# Tuning a nanobody against a fungal RRM domain

The target was an RRM domain-containing protein from Agaricomycotina, possibly just one domain of it.

Target sequence: MSFTQPNATLYVHNLNDKVKKEELRTQLYALFTTYGRVVDIVAMKGPRMRGQAFLVFADLAGATAALRACEGIVFYDKPMVRRRLMEFR

Starting nanobody: EVQLQASGGGFVQPGGSLRLSCAASGAIFGVISVGWFRQAPGKEREFVSAINWISSRIHYYADSVKGRFTISRDNSKNTVYLQMNSLRAEDTATYYCAWRTITDGPREVEYWGQGTQVTVSS

Folding the sequences together gives this model.
Amino acid sequence: MSFTQPNATLYVHNLNDKVKKEELRTQLYALFTTYGRVVDIVAMKGPRMRGQAFLVFADLAGATAALRACEGIVFYDKPMVRRRLMEFR
Amino acid sequence: EVQLQASGGGFVQPGGSLRLSCAASGAIFGVISVGWFRQAPGKEREFVSAINWISSRIHYYADSVKGRFTISRDNSKNTVYLQMNSLRAEDTATYYCAWRTITDGPREVEYWGQGTQVTVSS
Repeated sequence: MSFTQPNATLYVHNLNDKVKKEELRTQLYALFTTYGRVVDIVAMKGPRMRGQAFLVFADLAGATAALRACEGIVFYDKPMVRRRLMEFR
Repeated sequence: EVQLQASGGGFVQPGGSLRLSCAASGAIFGVISVGWFRQAPGKEREFVSAINWISSRIHYYADSVKGRFTISRDNSKNTVYLQMNSLRAEDTATYYCAWRTITDGPREVEYWGQGTQVTVSS
């Protein structure tokens, strides 16, 4: 049984963790805003959350477009990996 | 190992209020979404409410509970609440909380609590 729906949030990983978090947020915003309205970008603290971020879109259409764009795009010398999250709804 | 403790259930008269709590313990990390579900005897489990942990401004409610139930979280704890007001007999059920997390990076994992009983009766 599933109570989950596609989330308007993308989970991004394999990011360059030598880039300062504020610079990372700024450049991720610039990159992904072309696919839809970005509401927030969250880079959680802690050693297990290094090189990871969550891209919160205003709607699913933007998140879907961003998911499908340029798979394997290189970002700060590392190929970005991203996927859609599922949430309870 | 992650364990979920749902609490706050009890007996209440129609029109009354209860506040449920769901506390997560253990090495919980990368929380995505937390939800409340309920199941009455002989019925299928149904969705009640959910909160997006990443953007806690996003809340979902089943139509049957909108305006009466409020989901919230404690930012300093791994705890989620369900404030239940204007309770009705139809709200009688075992209430379960569930957490979705990123545990191995690319994988999502669901954890389910044992539930807490809510009984609304005259």

Residues are numbered sequentially along each chain, not by an antibody scheme. Every structure and binding effect here was computed rather than measured.

The site spanned the target's strands and neighboring loops. The nanobody's CDR1 reached the loop carrying Arg48 and Met49, while CDR3 lay across the target's Tyr11, Phe54 and the strand from Arg83 to Phe88. CDR2 and framework residues helped surround the target's Glu87 and Phe88.

Each candidate was built on the best design so far, called the baseline. All mutations are in the nanobody.

## 1. Gly30Ala and Pro106Tyr

Gly30 in CDR1 grazed the target's Met49, and the backbone of Pro106 in CDR3 hydrogen-bonded to the target's Arg83. With both mutations made, predicted recognition of the target improved greatly, and this became the baseline.

Ala30 nestled against the target's Met44, Met49 and Phe54. Tyr106 kept the backbone bond and added contacts with the target's Tyr11, His13 and Gln52, a patch well suited to a polar aromatic ring. The added surface may have outweighed the loss of a salt bridge from the nanobody's Glu108 to Arg83, though neither mutation could be credited alone.

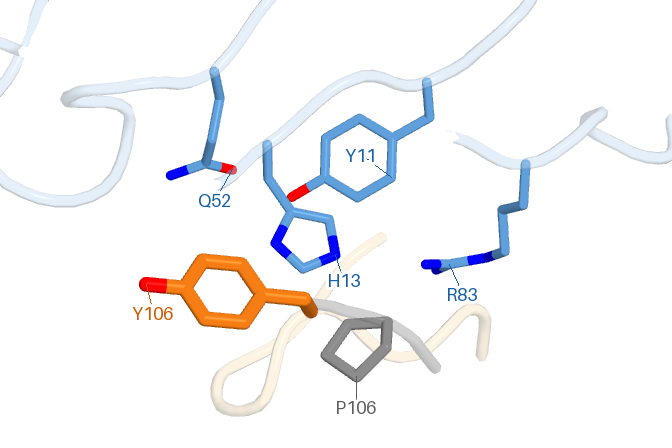
Pro106Tyr beside the target's Tyr11, His13, Gln52 and Arg83, with the old side chain gray, the new one orange and target residues blue. The close-ups each come from a single predicted structure, whose polar contacts are dashed; the text follows the consensus of the predictions, so the two can differ.

## 2. Arg100Gly and Arg107Ala

In CDR3, Arg100 lay against the target's Thr4, Met86, Glu87 and Phe88 and hydrogen-bonded to the Met86 backbone. Arg107 only brushed the target's Arg83. Per the model, binding after these mutations moved sharply downward, and the baseline stayed.

The candidate could not be placed reliably on the target. Losing Arg100 was the likelier cause, since glycine has no side chain to cover that surface or reach that backbone.

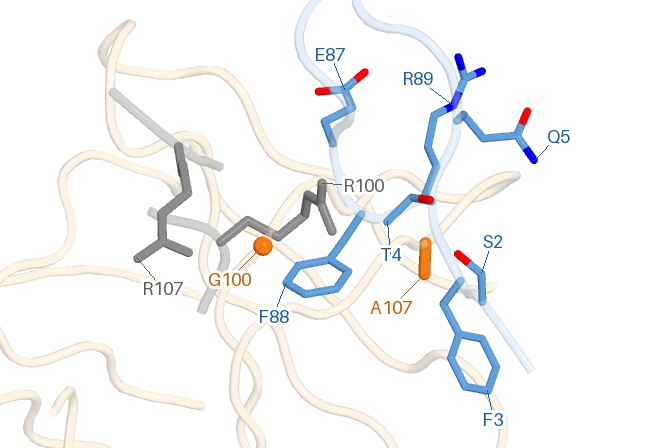
Arg100Gly and Arg107Ala, laid onto the earlier pose, with the target's Thr4, Glu87 and Phe88.

## 3. Phe29Gln and Ile32Thr

In CDR1, Phe29 rested on the target's Arg48, and Ile32 on its Leu85. The resulting nanobody was predicted to be a tighter binder than the baseline, and replaced it.

Gln29 and Thr32 kept the same partners, so the contacts did not explain the gain. Polar side chains may simply have suited these spots better than hydrophobic ones.

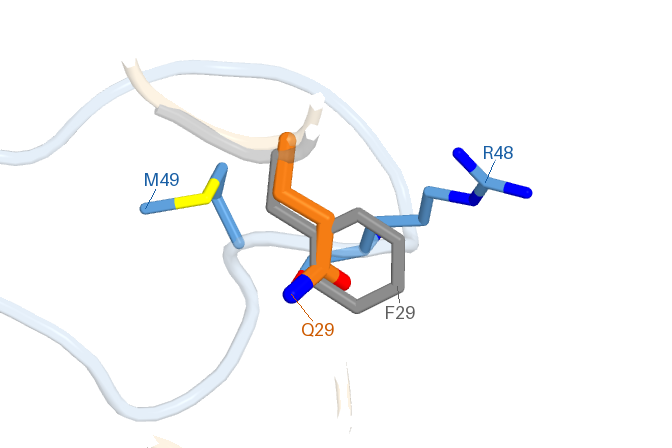
Phe29Gln beside the target's Arg48 and Met49.

## 4. Val34Met and Glu110Val

Val34 in CDR1 skimmed the target's Phe88, while Glu110 in CDR3 sat against it. Given these mutations, the nanobody was expected to bind much worse, so both were dropped.

Met34 and Val110 touched Phe88 much as before, but the nanobody's Ser33 lost its contact with the target's Glu87 and its hydrogen bond to the Phe88 backbone. Arg100 traded packing for a hydrogen bond at the target's Thr4. Either mutation could have disturbed these neighbors.

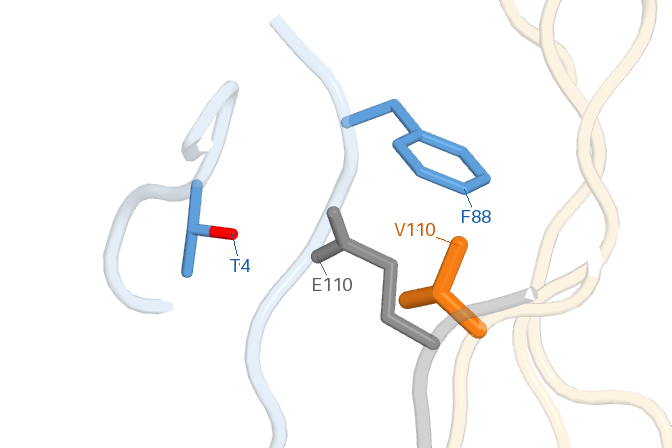
Glu110Val with the target's Thr4 and Phe88.

## 5. Gln29Phe and Tyr106Gly

Gln29 touched the target's Arg48, and Tyr106 covered its Tyr11, His13 and Gln52. For this variant, predicted binding was far weaker than the baseline's, and it was discarded.

Phe29 reached the target's Arg48, Met49 and Gln52, but Gly106 offered only a backbone bond to the target's Arg83. Stripping the ring from 106 plausibly hurt, although restoring phenylalanine at 29 also undid part of the previous gain.

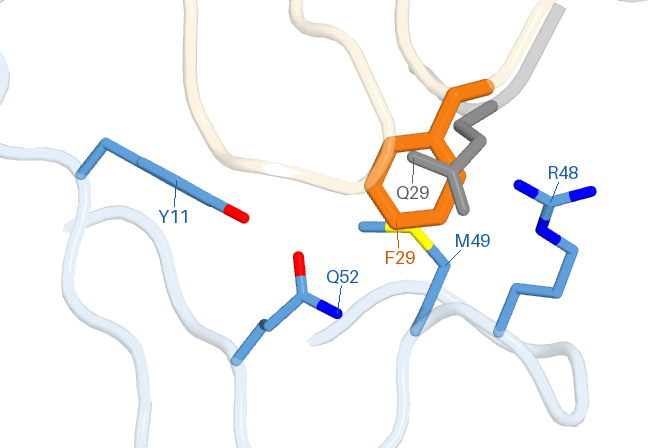
Gln29Phe near the target's Tyr11, Arg48, Met49 and Gln52.

## 6. Ala27Leu and Ile102Val

Ala27 in CDR1 was just within reach of the target's Arg48, and Ile102 in CDR3 spanned its Tyr11 and Phe54. With these mutations, modelled recognition deteriorated, and the baseline held.

Leu27 made fuller contact with Arg48, while Val102 kept Tyr11 but lost Phe54. Valine is one carbon smaller than isoleucine and may have been too short to bridge the rings.

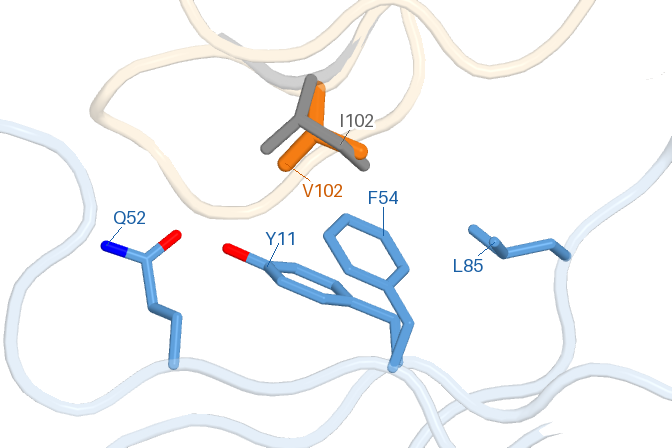
Ile102Val among the target's Tyr11, Gln52, Phe54 and Leu85.

## 7. Arg100Tyr

Arg100 touched the target's Thr4, Met86 and Phe88 and hydrogen-bonded to the Met86 backbone. Per the model, binding after this mutation fell steeply, and arginine stayed.

No convincing complex emerged, and this time the change at 100 stood alone. With glycine and tyrosine both faring badly, size alone seemed an unlikely explanation. The site probably needed arginine's flexible reach and hydrogen-bonding tip.

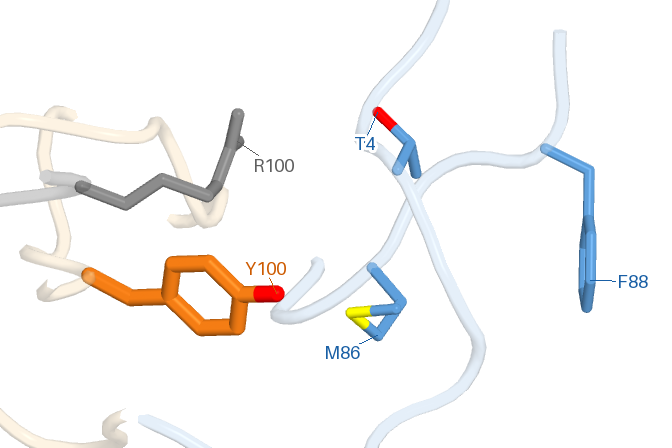
Arg100Tyr with the target's Thr4, Met86 and Phe88.

## 8. Ala27Thr and Glu108Tyr

Ala27 lightly touched the target's Arg48. Glu108 in CDR3 leaned on the target's Leu85 and hydrogen-bonded to its Met86 backbone. The new nanobody was predicted to be a much looser binder and was set aside.

Its position on the target was uncertain. Glu108 had more to lose, and a bulky ring might not reproduce its bond to the strand, but Thr27 could not be cleared of blame.

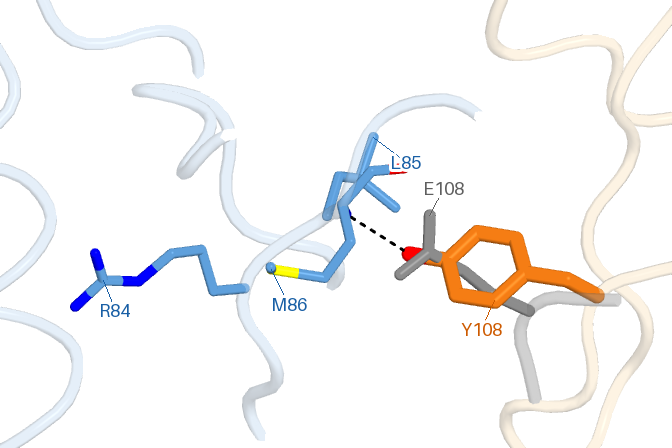
Glu108Tyr along the target's Arg84, Leu85 and Met86.

## 9. Ser33Val and Val34Glu

Ser33 in CDR1 contacted the target's Glu87 and hydrogen-bonded to the backbone of its Phe88, a residue Val34 only grazed. Given this pair, the nanobody was expected to bind far worse, and neither mutation was kept.

Val33 touched both target residues, but the hydrogen bond was gone, consistent with the missing hydroxyl. Glu34 remained marginal to the interface, and its charge may have unsettled a position that usually faces the nanobody's core.

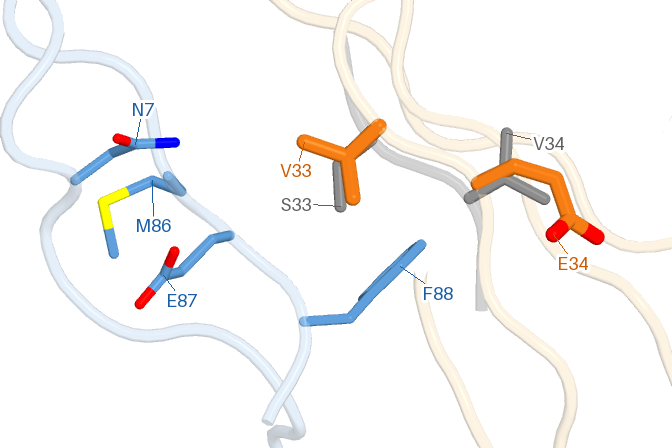
Ser33Val and Val34Glu near the target's Asn7, Met86, Glu87 and Phe88.

## 10. Ser33Thr and Arg107Phe

Ser33 held the target's Glu87 and Phe88 backbone, while Arg107 lay at the fringe of the target's Arg83. For this variant, computed binding was weaker, leaving the baseline unchanged.

Phe107 found no lasting partner. Thr33 touched Phe88 but lost both the Glu87 contact and the hydrogen bond, despite having a hydroxyl. Threonine and valine both branch close to the backbone, which may have been awkward here.

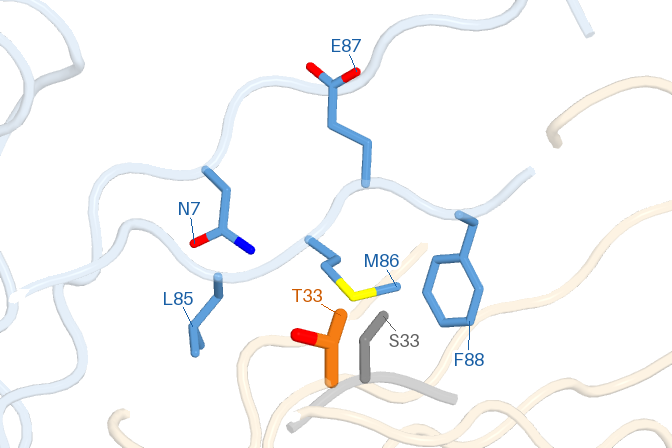
Ser33Thr beside the target's Leu85, Met86, Glu87 and Phe88.

## 11. Ile102Leu and Tyr106Gly

Ile102 sat on the target's Tyr11 and Phe54, and Tyr106 on its Tyr11, His13 and Gln52. Once both were replaced, predicted recognition declined, so the baseline remained.

Leu102 preserved both aromatic contacts, whereas Gly106 again made only a backbone bond to the target's Arg83. As in candidate 5, the nanobody's Ala30 also lost the target's Met44. The missing tyrosine was the more plausible culprit.

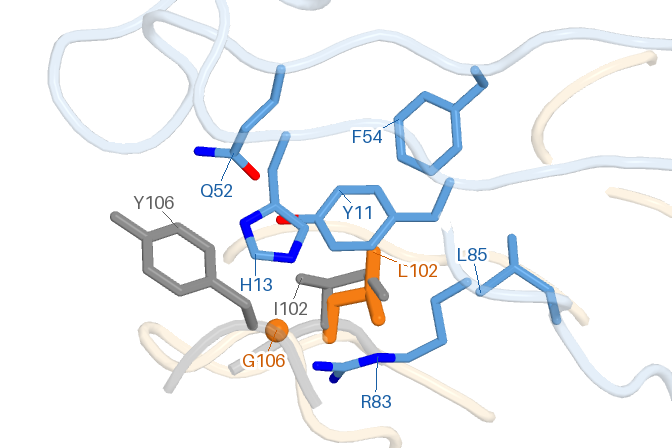
Ile102Leu and Tyr106Gly with the target's Tyr11, His13, Gln52, Phe54 and Arg83.

## 12. Gly35Ser and Ile102Arg

Gly35 in CDR1 had faint contact with the target's Phe88, and Ile102 bridged its Tyr11 and Phe54. Per the model, binding after these mutations dropped a long way, and both were rejected.

The model gave no dependable arrangement for the complex. Arg102 would bring a long, charged side chain to a hydrophobic patch near the target's Arg83, a likely mismatch. Ser35 might also have crowded Phe88.

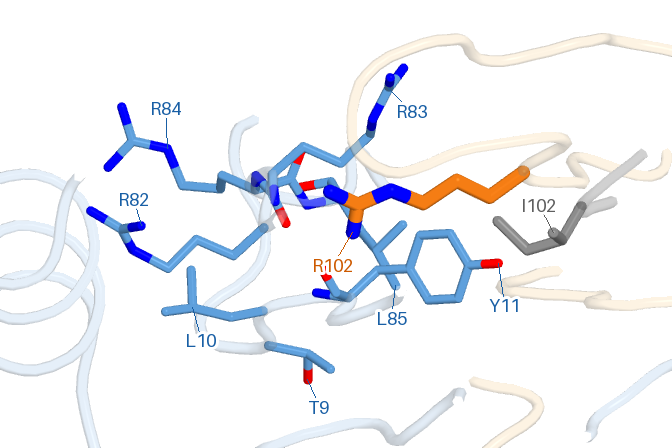
Ile102Arg, laid onto the earlier pose, near the target's Thr9, Tyr11, Arg83 and Leu85.

## 13. Val34Met and Arg100Tyr

Val34 sat at the edge of the target's Phe88, while Arg100 contacted its Thr4, Met86 and Phe88 and bonded to the Met86 backbone. This nanobody was predicted to be a far looser binder and was not carried forward.

Again there was no trustworthy placement. Arg100Tyr had done the same by itself, and Met34 offered no evident rescue.

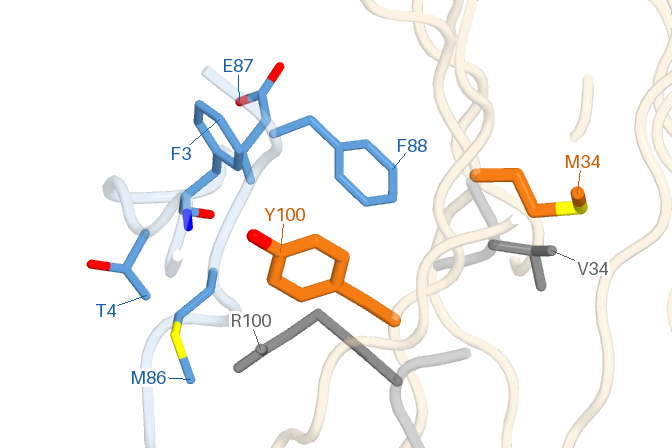
Arg100Tyr and Val34Met with the target's Thr4, Met86, Glu87 and Phe88.

## 14. Ala30Gly

Ala30 fitted against the target's Met44 and Met49. Given its original glycine back, the nanobody was expected to bind better, and this became the baseline.

Gly30 only brushed the methionines, but the nanobody's Gln29 gained contact with the target's Gly46 and a hydrogen bond to its Arg48 backbone. Thr32 shifted from the target's Leu85 to Phe54, while Arg100 stopped packing against the target's Met86 and Tyr106 left its Tyr11.

Glycine's flexibility or small size may have let CDR1 settle more favorably. The result also hinted that Tyr106 drove the gain in candidate 1, although the surrounding sequence had since changed.

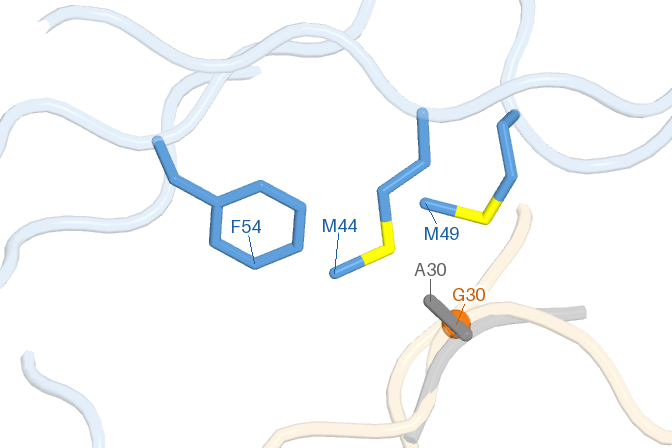
Ala30Gly facing the target's Met44, Met49 and Phe54.

## 15. Gln29Trp

Gln29 now lay along the target's Gly46, Pro47 and Arg48, hydrogen-bonding to the Arg48 backbone. For the tryptophan variant, expected binding was weaker, so glutamine stayed.

Trp29 touched the target's Arg48 and Met49 without that bond, and the nanobody's Thr103 lost its own bond to Arg48. Tyr106 regained its earlier partners, apparently without compensating. As with phenylalanine, a large ring seemed to suit this loop less than a slim amide.

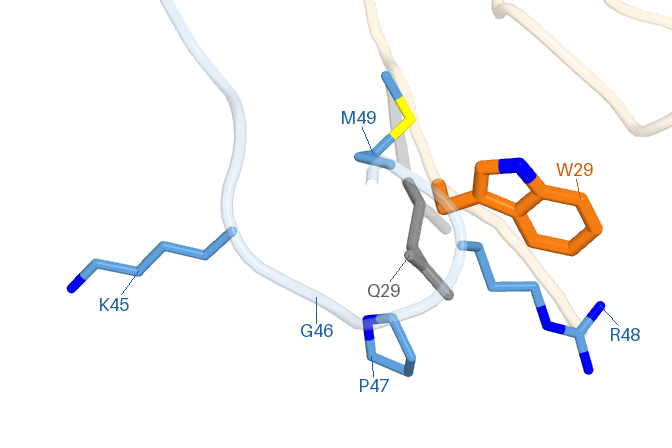
Gln29Trp against the target's loop from Lys45 to Met49.

## 16. Asp104Glu

Asp104 in CDR3 gripped the target's Arg48 through packing, a salt bridge and a backbone-to-backbone hydrogen bond. Its backbone also bonded to the target's Gln52. With this mutation, predicted recognition deteriorated severely, and aspartate was retained.

Glu104 still touched Arg48, but the salt bridge and hydrogen bonds vanished, as did neighboring Thr103's bond to Arg48. The charge was unchanged, so the extra methylene probably upset a precise geometry.

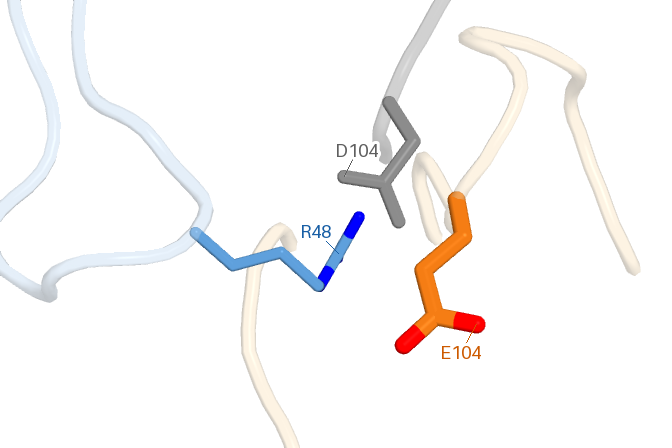
Asp104Glu beside the target's Arg48, with the old binder laid onto the new pose.

## The best design

Candidate 14 was the overall best, carrying Phe29Gln, Ile32Thr and Pro106Tyr. It was predicted to bind far better than the starting nanobody, with a confidently modelled interface.

Final sequence: EVQLQASGGGFVQPGGSLRLSCAASGAIQGVTSVGWFRQAPGKEREFVSAINWISSRIHYYADSVKGRFTISRDNSKNTVYLQMNSLRAEDTATYYCAWRTITDGYREVEYWGQGTQVTVSS

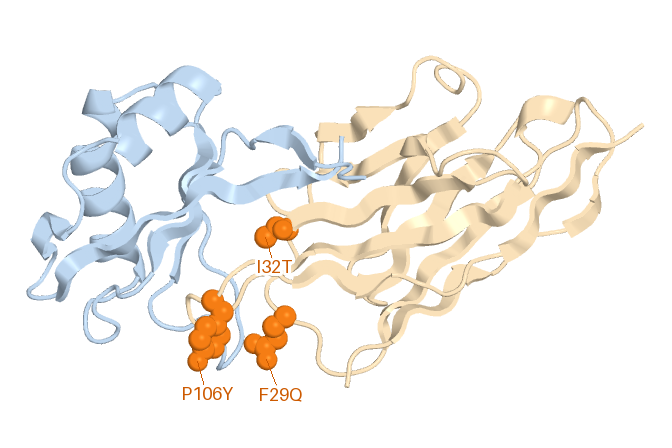
The whole final complex, with the target pale blue, the nanobody pale orange and side chains differing from the start as orange spheres.

## What this target wants

Along the target's Met86 to Phe88 stretch, the predictions favored precise backbone hydrogen bonding, most clearly from the nanobody's Arg100 and probably from Ser33 and Glu108. The nanobody's Phe37, Ala50, Ala98 and Glu110 surrounded Phe88, while its Asn52 and Tyr60 bonded to Glu87, though none was tested alone.

At the target's Arg48 loop, they favored a slim polar side chain at nanobody position 29, glycine at 30 and a short acid at 104. The target's Tyr11 and Phe54 appeared to want a hydrophobic residue of isoleucine's size at 102, with Thr32 beside Phe54. Tyrosine at 106 also looked worth keeping, although it made no steady contact in the final model, leaving its role unexplained.

The predictions argued against replacing Arg100, lengthening Asp104 or putting a large ring at 29. On the less certain evidence of paired mutations, they also disfavored branching at 33, methionine or glutamate at 34, a smaller or charged residue at 102, and glycine at 106.